Student: The target is a rubrerythrin diiron-binding domain-containing protein from Eubacteriaceae.

Target sequence: MPYKEVFSVDLFDVALKLEKDSREFYLKQVEANDNQGLKKIFQKLADDEQKHYEYVQNLKKDYKGFEDSDVLKESKNIFTQLLEEGVRFQEDKESVKAYEMAQKLEKESMEYYQKMQEDFEDENAIALLKKLENEEKQHYLVLQDLIHFMRKPDEWVEDAEFNHLEDY

Starting minibinder: SREEAEEEVSRAFRRLIRALIRFRNGEIDPEDAERILRSILREAERIKRRYGGDEMDDSTRERLNFLIKLLRRALSKLEELMQ

The predicted pose of the binder on its target:
């Protein structure tokens, strides 16, 4: 029996767990925050994680025949987008610990998808895994911007041009 | 501390990931994989005993429980393979 088949399901179950954990965390943040901007950010992140869960679930079912016909489009950092639209955020240092935990989860997911790319030969599977890695990196950067703002809002405003996160 | 518990759970999780990938790639045989996974399971159960009460938050505890469940499932698959 090929070793490849013995744990294939288990590798995808790890990925599914990571996506589920991140989504549940973001939904808790939607409920925990009264600020409509923060609710929008965390709802967006939760929706993204649900989409990632579905992609991984599909890959698990038929990874040799899987084809991603849609390239995920580049998207703006949701936090920067809301700032450009004039949304204001209030400092909340007590929430920083939760955002740091979420950032750890995103880093673990990003690194996991990076490692999974090394174990596949199917170009479509590698492309999907690379896309998932990049999406988790964007979530990591959104959280980084939020943490920075919540700790030092004056410093964030001063460095806004340097921290402008667009599709490059 | 909660940070220590989280770090130990994450380390055990990474050990599991590495073992599964190495076995999939043929780098270790079923007997070696079983030995490694049992070592990780013992580590995971020790973490569960060491960090009780408020020393482990709910998300870390759920992740640890998932790790243990997946380790037991993986060991069962190896036992069937070696019969």

Tutor: All structures and binding changes here are computed predictions, with no measurement to confirm them.

Student: What does F13L do? The binder's F13, in helix 1, rests against the target's V14.

Tutor: It is predicted to improve binding and becomes the incumbent. L13 only grazes the target's L18, while the binder's I21 picks up the target's K115. The smaller side chain may let the helix settle better.

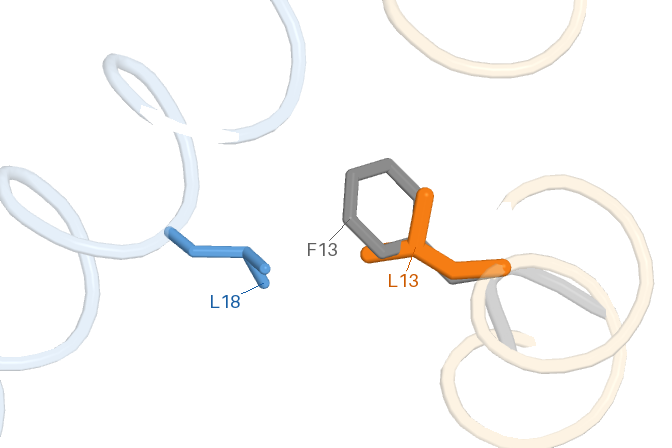
F13L near the target's L18, with the old binder overlaid on the new pose; the old side chain is gray, the new one orange and target residues blue. Only one of the repeated predictions is pictured each time, with dashes for its possible hydrogen bonds; the text goes by what most predictions agree on, which may be fewer bonds.

Student: And A74L, where a helix 3 alanine meets the target's F7?

Tutor: That candidate scores far below the incumbent. L74 touches the target's F7 and D10, but the binder's F66 loses the target's V14. Extra bulk probably props the helix away.

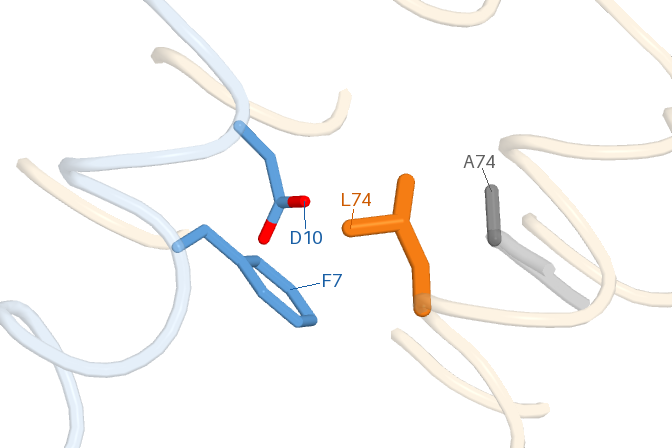
A74L with the target's F7 and D10.

Student: One turn back, L70 lies against the target's D10. How does L70F fare?

Tutor: It is predicted to bind much more weakly. No reliable pose emerges, so contacts cannot explain the drop in this background.

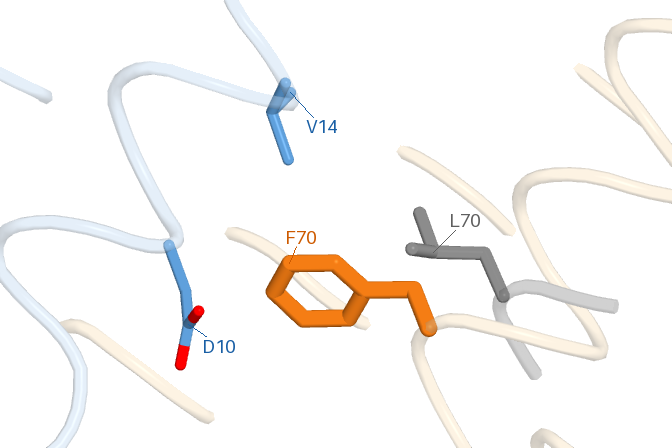
L70F with the target's D10 and V14.

Student: L37, in helix 2, has no consistent target contact. What about L37K?

Tutor: The replacement is predicted to be strongly deleterious, and the pose becomes uncertain. The leucine may support the binder's own core, where a charge would be costly.

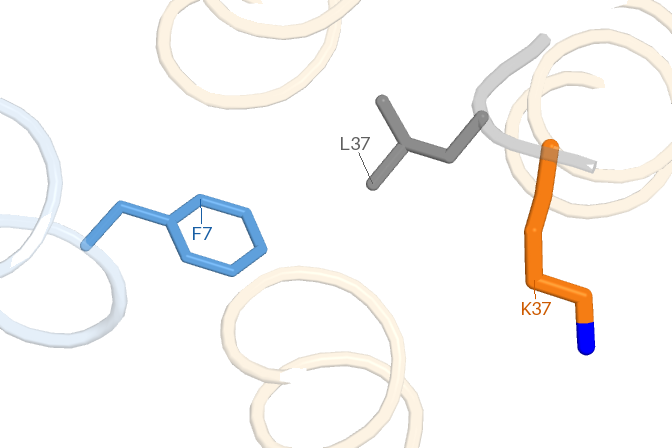
L37K overlaid on the earlier pose, with the target's F7.

Student: Take I21D+R63D. The binder's I21, in helix 1, touches the target's K115, and R63, in helix 3, forms a salt bridge with the target's D21.

Tutor: Together they are predicted to diminish binding sharply, leaving no dependable pose. Both put acids near acidic parts of the target, so repulsion is plausible, but neither can be blamed individually.

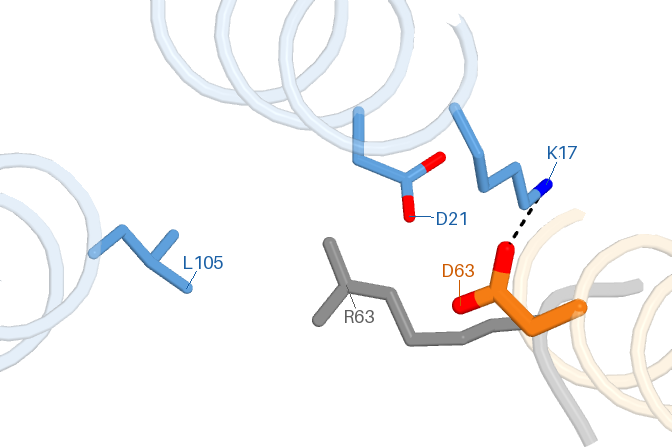
R63D with the target's K17, D21 and L105.

Student: How about F66L? That helix 3 ring sits against the target's V14 and K17.

Tutor: It scores far below the incumbent, with no trustworthy placement. Leucine may not reproduce the ring's flat, nonpolar fit against the valine and the lysine's carbon chain.

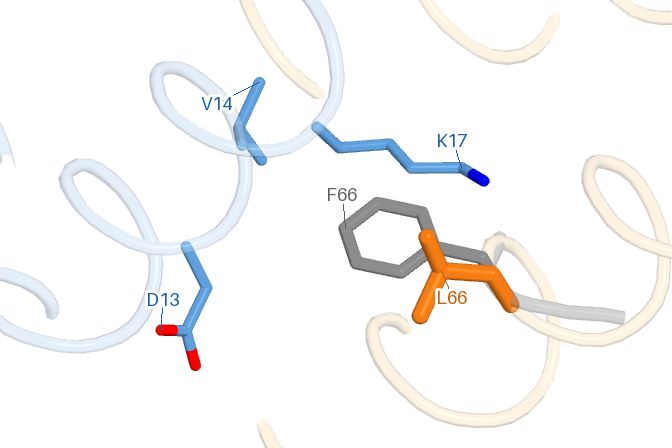
F66L overlaid on the earlier pose, with the target's D13, V14 and K17.

Student: E3, early in helix 1, is near a like charge, the target's E94. What happens with E3I?

Tutor: It is predicted to be neutral, so E3 stays. I3 finds no lasting contact, and any repulsion it removes seems unimportant.

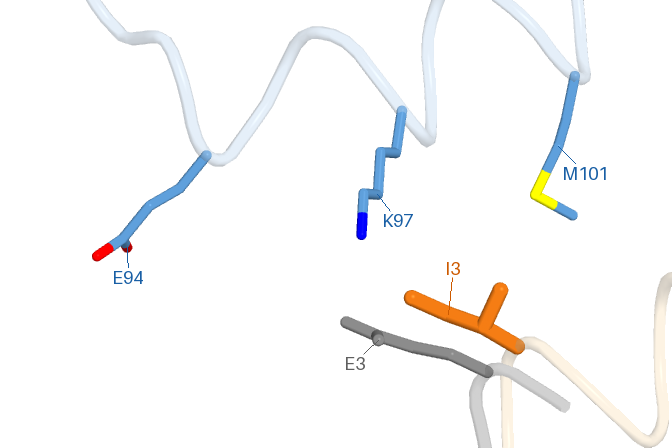
E3I with the target's E94, K97 and M101.

Student: And R73L? This helix 3 arginine forms salt bridges with the target's D10 and D13.

Tutor: That is predicted to impair binding severely, and the pose is unresolved. A greasy side chain may be poorly suited to sitting beside two carboxylates that favor water or polar partners.

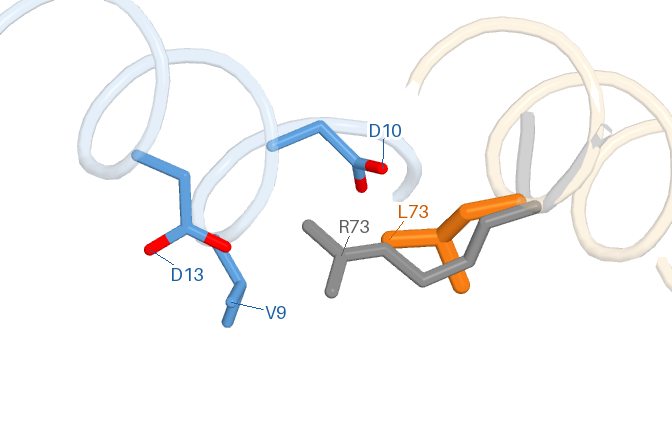
R73L overlaid on the earlier pose, with the target's V9, D10 and D13.

Student: What about I21F, again at the isoleucine touching the target's K115?

Tutor: This candidate is predicted to bind more tightly and takes over as incumbent, keeping L13. F21 reaches the target's L11, Y112, K115 and M116, and the binder's R24 gains a hydrogen bond to the target's S8. Phenylalanine may suit this patch better than branched isoleucine, though size need not be the reason.

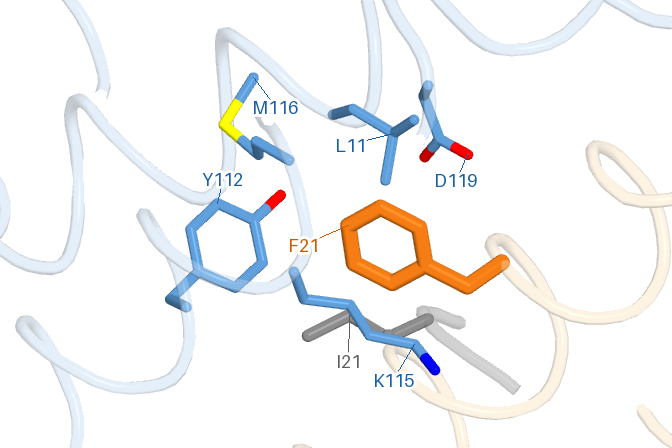
I21F with the target's L11, Y112, K115, M116 and D119.

Student: E7, in helix 1, has no regular partner on the target here. Does E7D matter?

Tutor: Predicted binding is about unchanged, so E7 remains. D7 forms a salt bridge with the target's K104, but the binder's R14 now approaches that same positive charge, and its R24 loses the target's L11. These shifts may cancel.

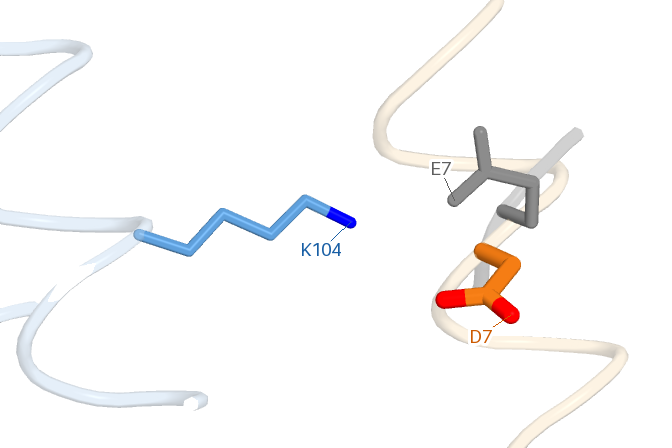
E7D with the target's K104.

Student: Consider L20M+S59L. L20, in helix 1, contacts the target's F7 and L11, while S59, in helix 3, just brushes the target's K28.

Tutor: The pair is predicted to boost binding, and both enter the incumbent. M20 keeps the same partners and L59 lies against the target's D21, although the binder's R24 loses some contact with the target's D119. The added packing at 59 may help, but the two replacements are not separated.

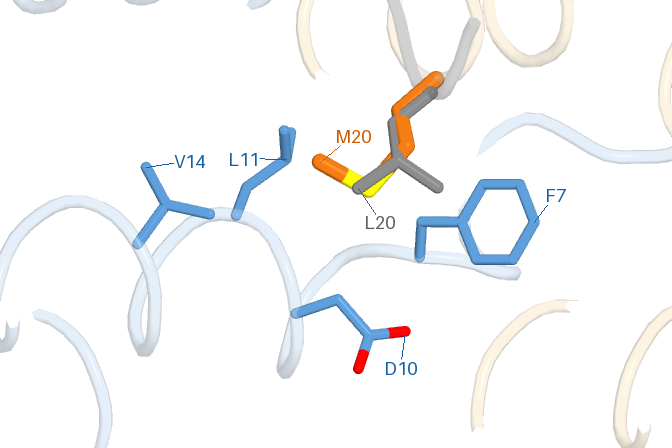
L20M with the target's F7, D10, L11 and V14.

Student: The binder's F21 now covers the target's L11, Y112, K115, M116 and D119. What does F21S do?

Tutor: It scores level with the incumbent, which keeps F21. S21 hydrogen-bonds to the target's D119, and the binder's R24 trades its salt bridge with that residue for a backbone hydrogen bond. Polar contacts may compensate for lost packing, so a ring appears optional.

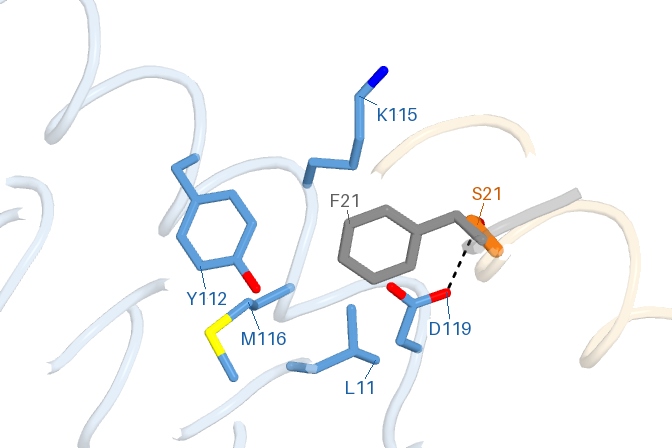
F21S with the target's L11, Y112, K115, M116 and D119.

Student: And F21Y, adding a hydroxyl to that same ring?

Tutor: This too is predicted to be neutral and is not kept. Y21 retains the target's L11, K115 and D119 but loses Y112 and M116, again suggesting a site that accepts several arrangements.

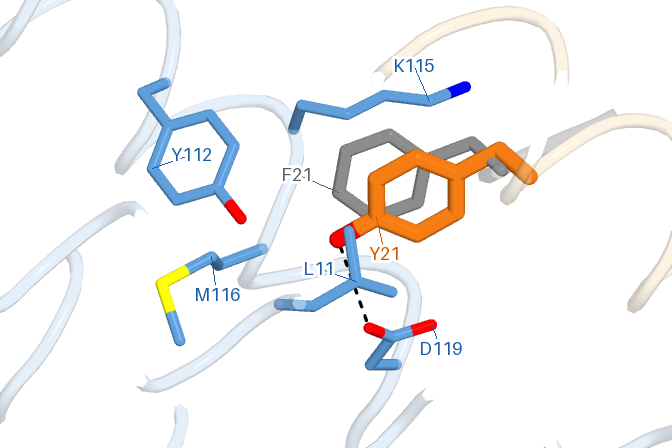
F21Y with the target's L11, Y112, K115, M116 and D119.

Student: What about F66Y? The binder's F66 currently touches the target's D13, V14 and K17.

Tutor: It is predicted to bind far more weakly. Y66 hydrogen-bonds to the backbone of the target's D13 and V14 and still meets K17, but packing against the first two is gone. Together with F66L, this suggests a site particular about both shape and polarity.

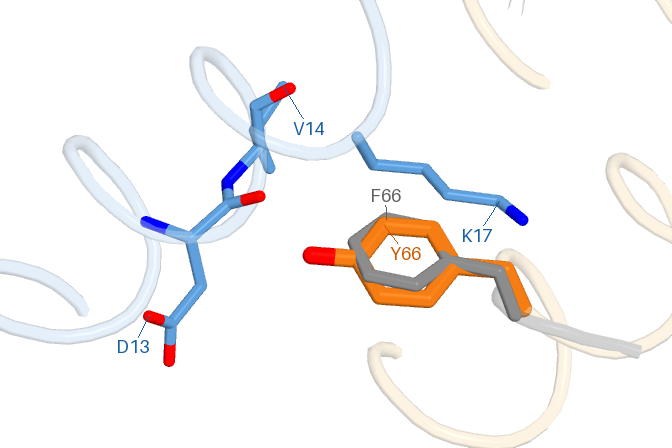
F66Y with the target's D13, V14 and K17.

Student: Take M20L+N25R in helix 1. M20 contacts the target's F7 and L11, and N25 skims the target's M1.

Tutor: The candidate scores about the same, so the incumbent stands. L20 holds the same partners, and R25 forms salt bridges with the target's E118 and D119. Those may be too exposed to add much, or the two replacements may offset each other.

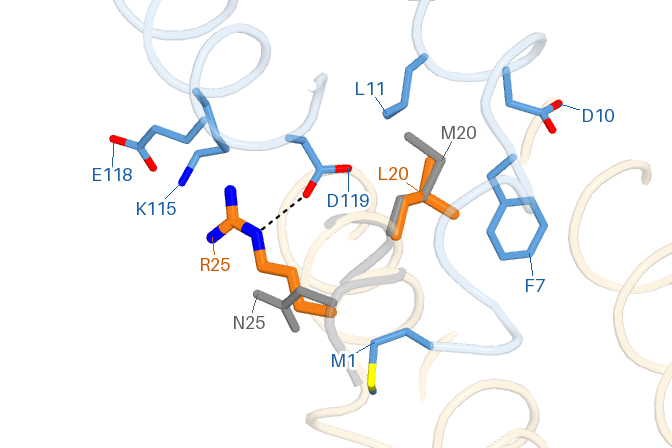
M20L+N25R with the target's M1, F7, D10, L11, K115, E118 and D119.

Student: How does R73E fare, given the arginine's salt bridges to the target's D10 and D13?

Tutor: The reversal is predicted to be neutral, and R73 stays. E73 sits near the like-charged D10, while the binder's M20 gains contact with that aspartate and its L81 loses the target's V6. The contacts don't explain this tolerance. Polarity may matter more than charge, though R73L was made in an earlier incumbent.

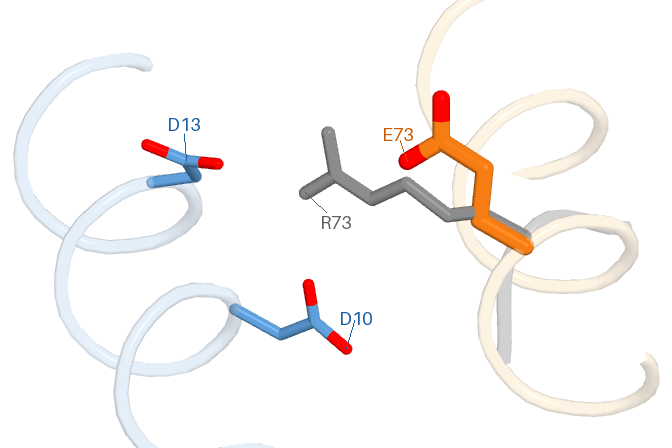
R73E with the target's D10 and D13.

Student: What about L70F in this incumbent, where L70 still meets the target's D10?

Tutor: This time predicted binding hardly changes, and L70 is retained. F70 touches the target's D10 and V14, while the binder's M20 loses the target's F7. The replacements adopted since the earlier L70F may help accommodate the ring, so its effect seems to depend on context.

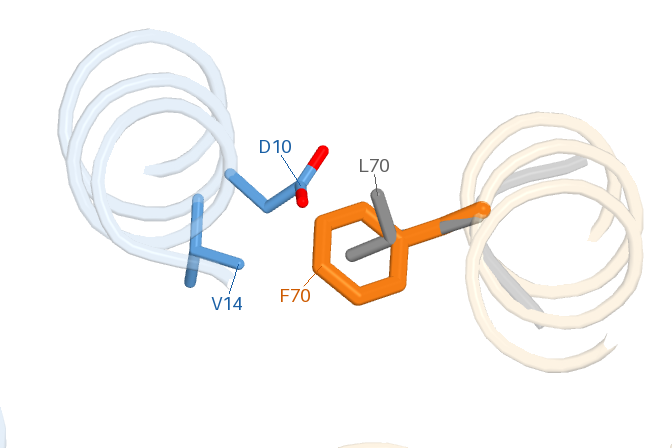
L70F with the target's D10 and V14.

Student: And L78K? That helix 3 leucine leans on the target's F7.

Tutor: It is predicted to impair binding and is set aside. K78 meets the target's Y3 instead, and the binder's I17, F21 and F23 each lose a contact. A charge probably fits poorly in the nonpolar cluster around the target's F7.

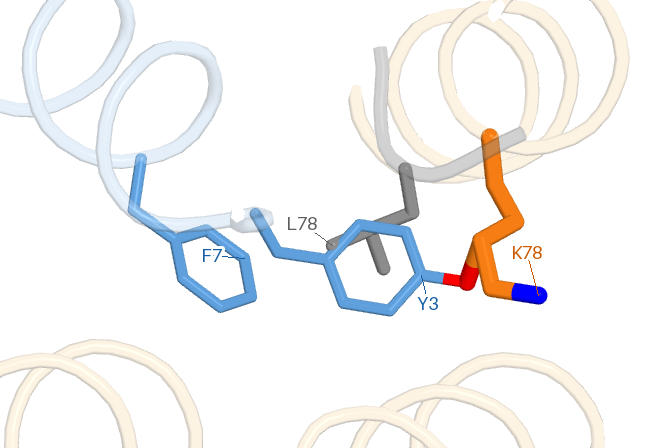
L78K with the target's Y3 and F7.

Student: Which design comes out best overall?

Tutor: The one carrying F13L+L20M+I21F+S59L. It is predicted to bind much more tightly than the start, with a confidently modelled interface.

Final sequence: SREEAEEEVSRALRRLIRAMFRFRNGEIDPEDAERILRSILREAERIKRRYGGDEMDDLTRERLNFLIKLLRRALSKLEELMQ

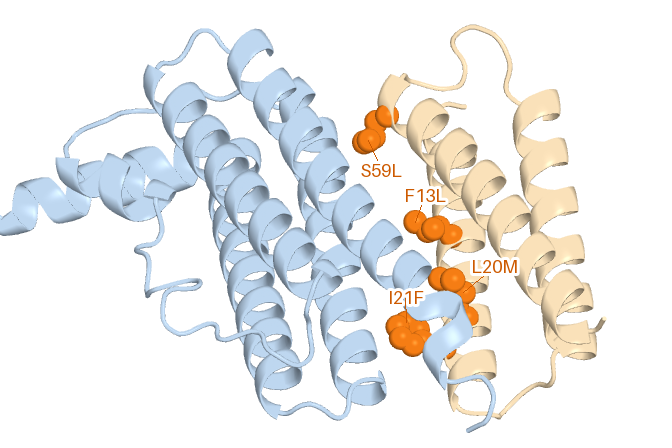
The whole final complex, with the target pale blue, the binder pale orange and side chains that differ from the start as orange spheres.

Student: So what does this target want from a binder?

Tutor: The predictions favor nonpolar cover for the target's F7, L11 and V14. The binder's M20, F23, A74 and L78 gather around F7, while I17 and F66 meet V14. They favor phenylalanine at binder position 66, a small residue at 74 and a hydrophobic one at 78, along with leucine at 37, probably for the fold.

Leucine is preferred to phenylalanine at binder position 13, and leucine at 59 is favored in combination with methionine at 20. At 21, phenylalanine scores above isoleucine, and serine or tyrosine later matches it. Position 73 seems to need a polar side chain, and R63 faces the target's acidic D21 and E108.

The predictions argue against leucine or tyrosine at binder position 66, leucine at 73 or 74, lysine at 37 or 78, and aspartates at 21 and 63 together. A ring at 70 is at best tolerated, and extra salt bridges at the rim bring no clear predicted gain.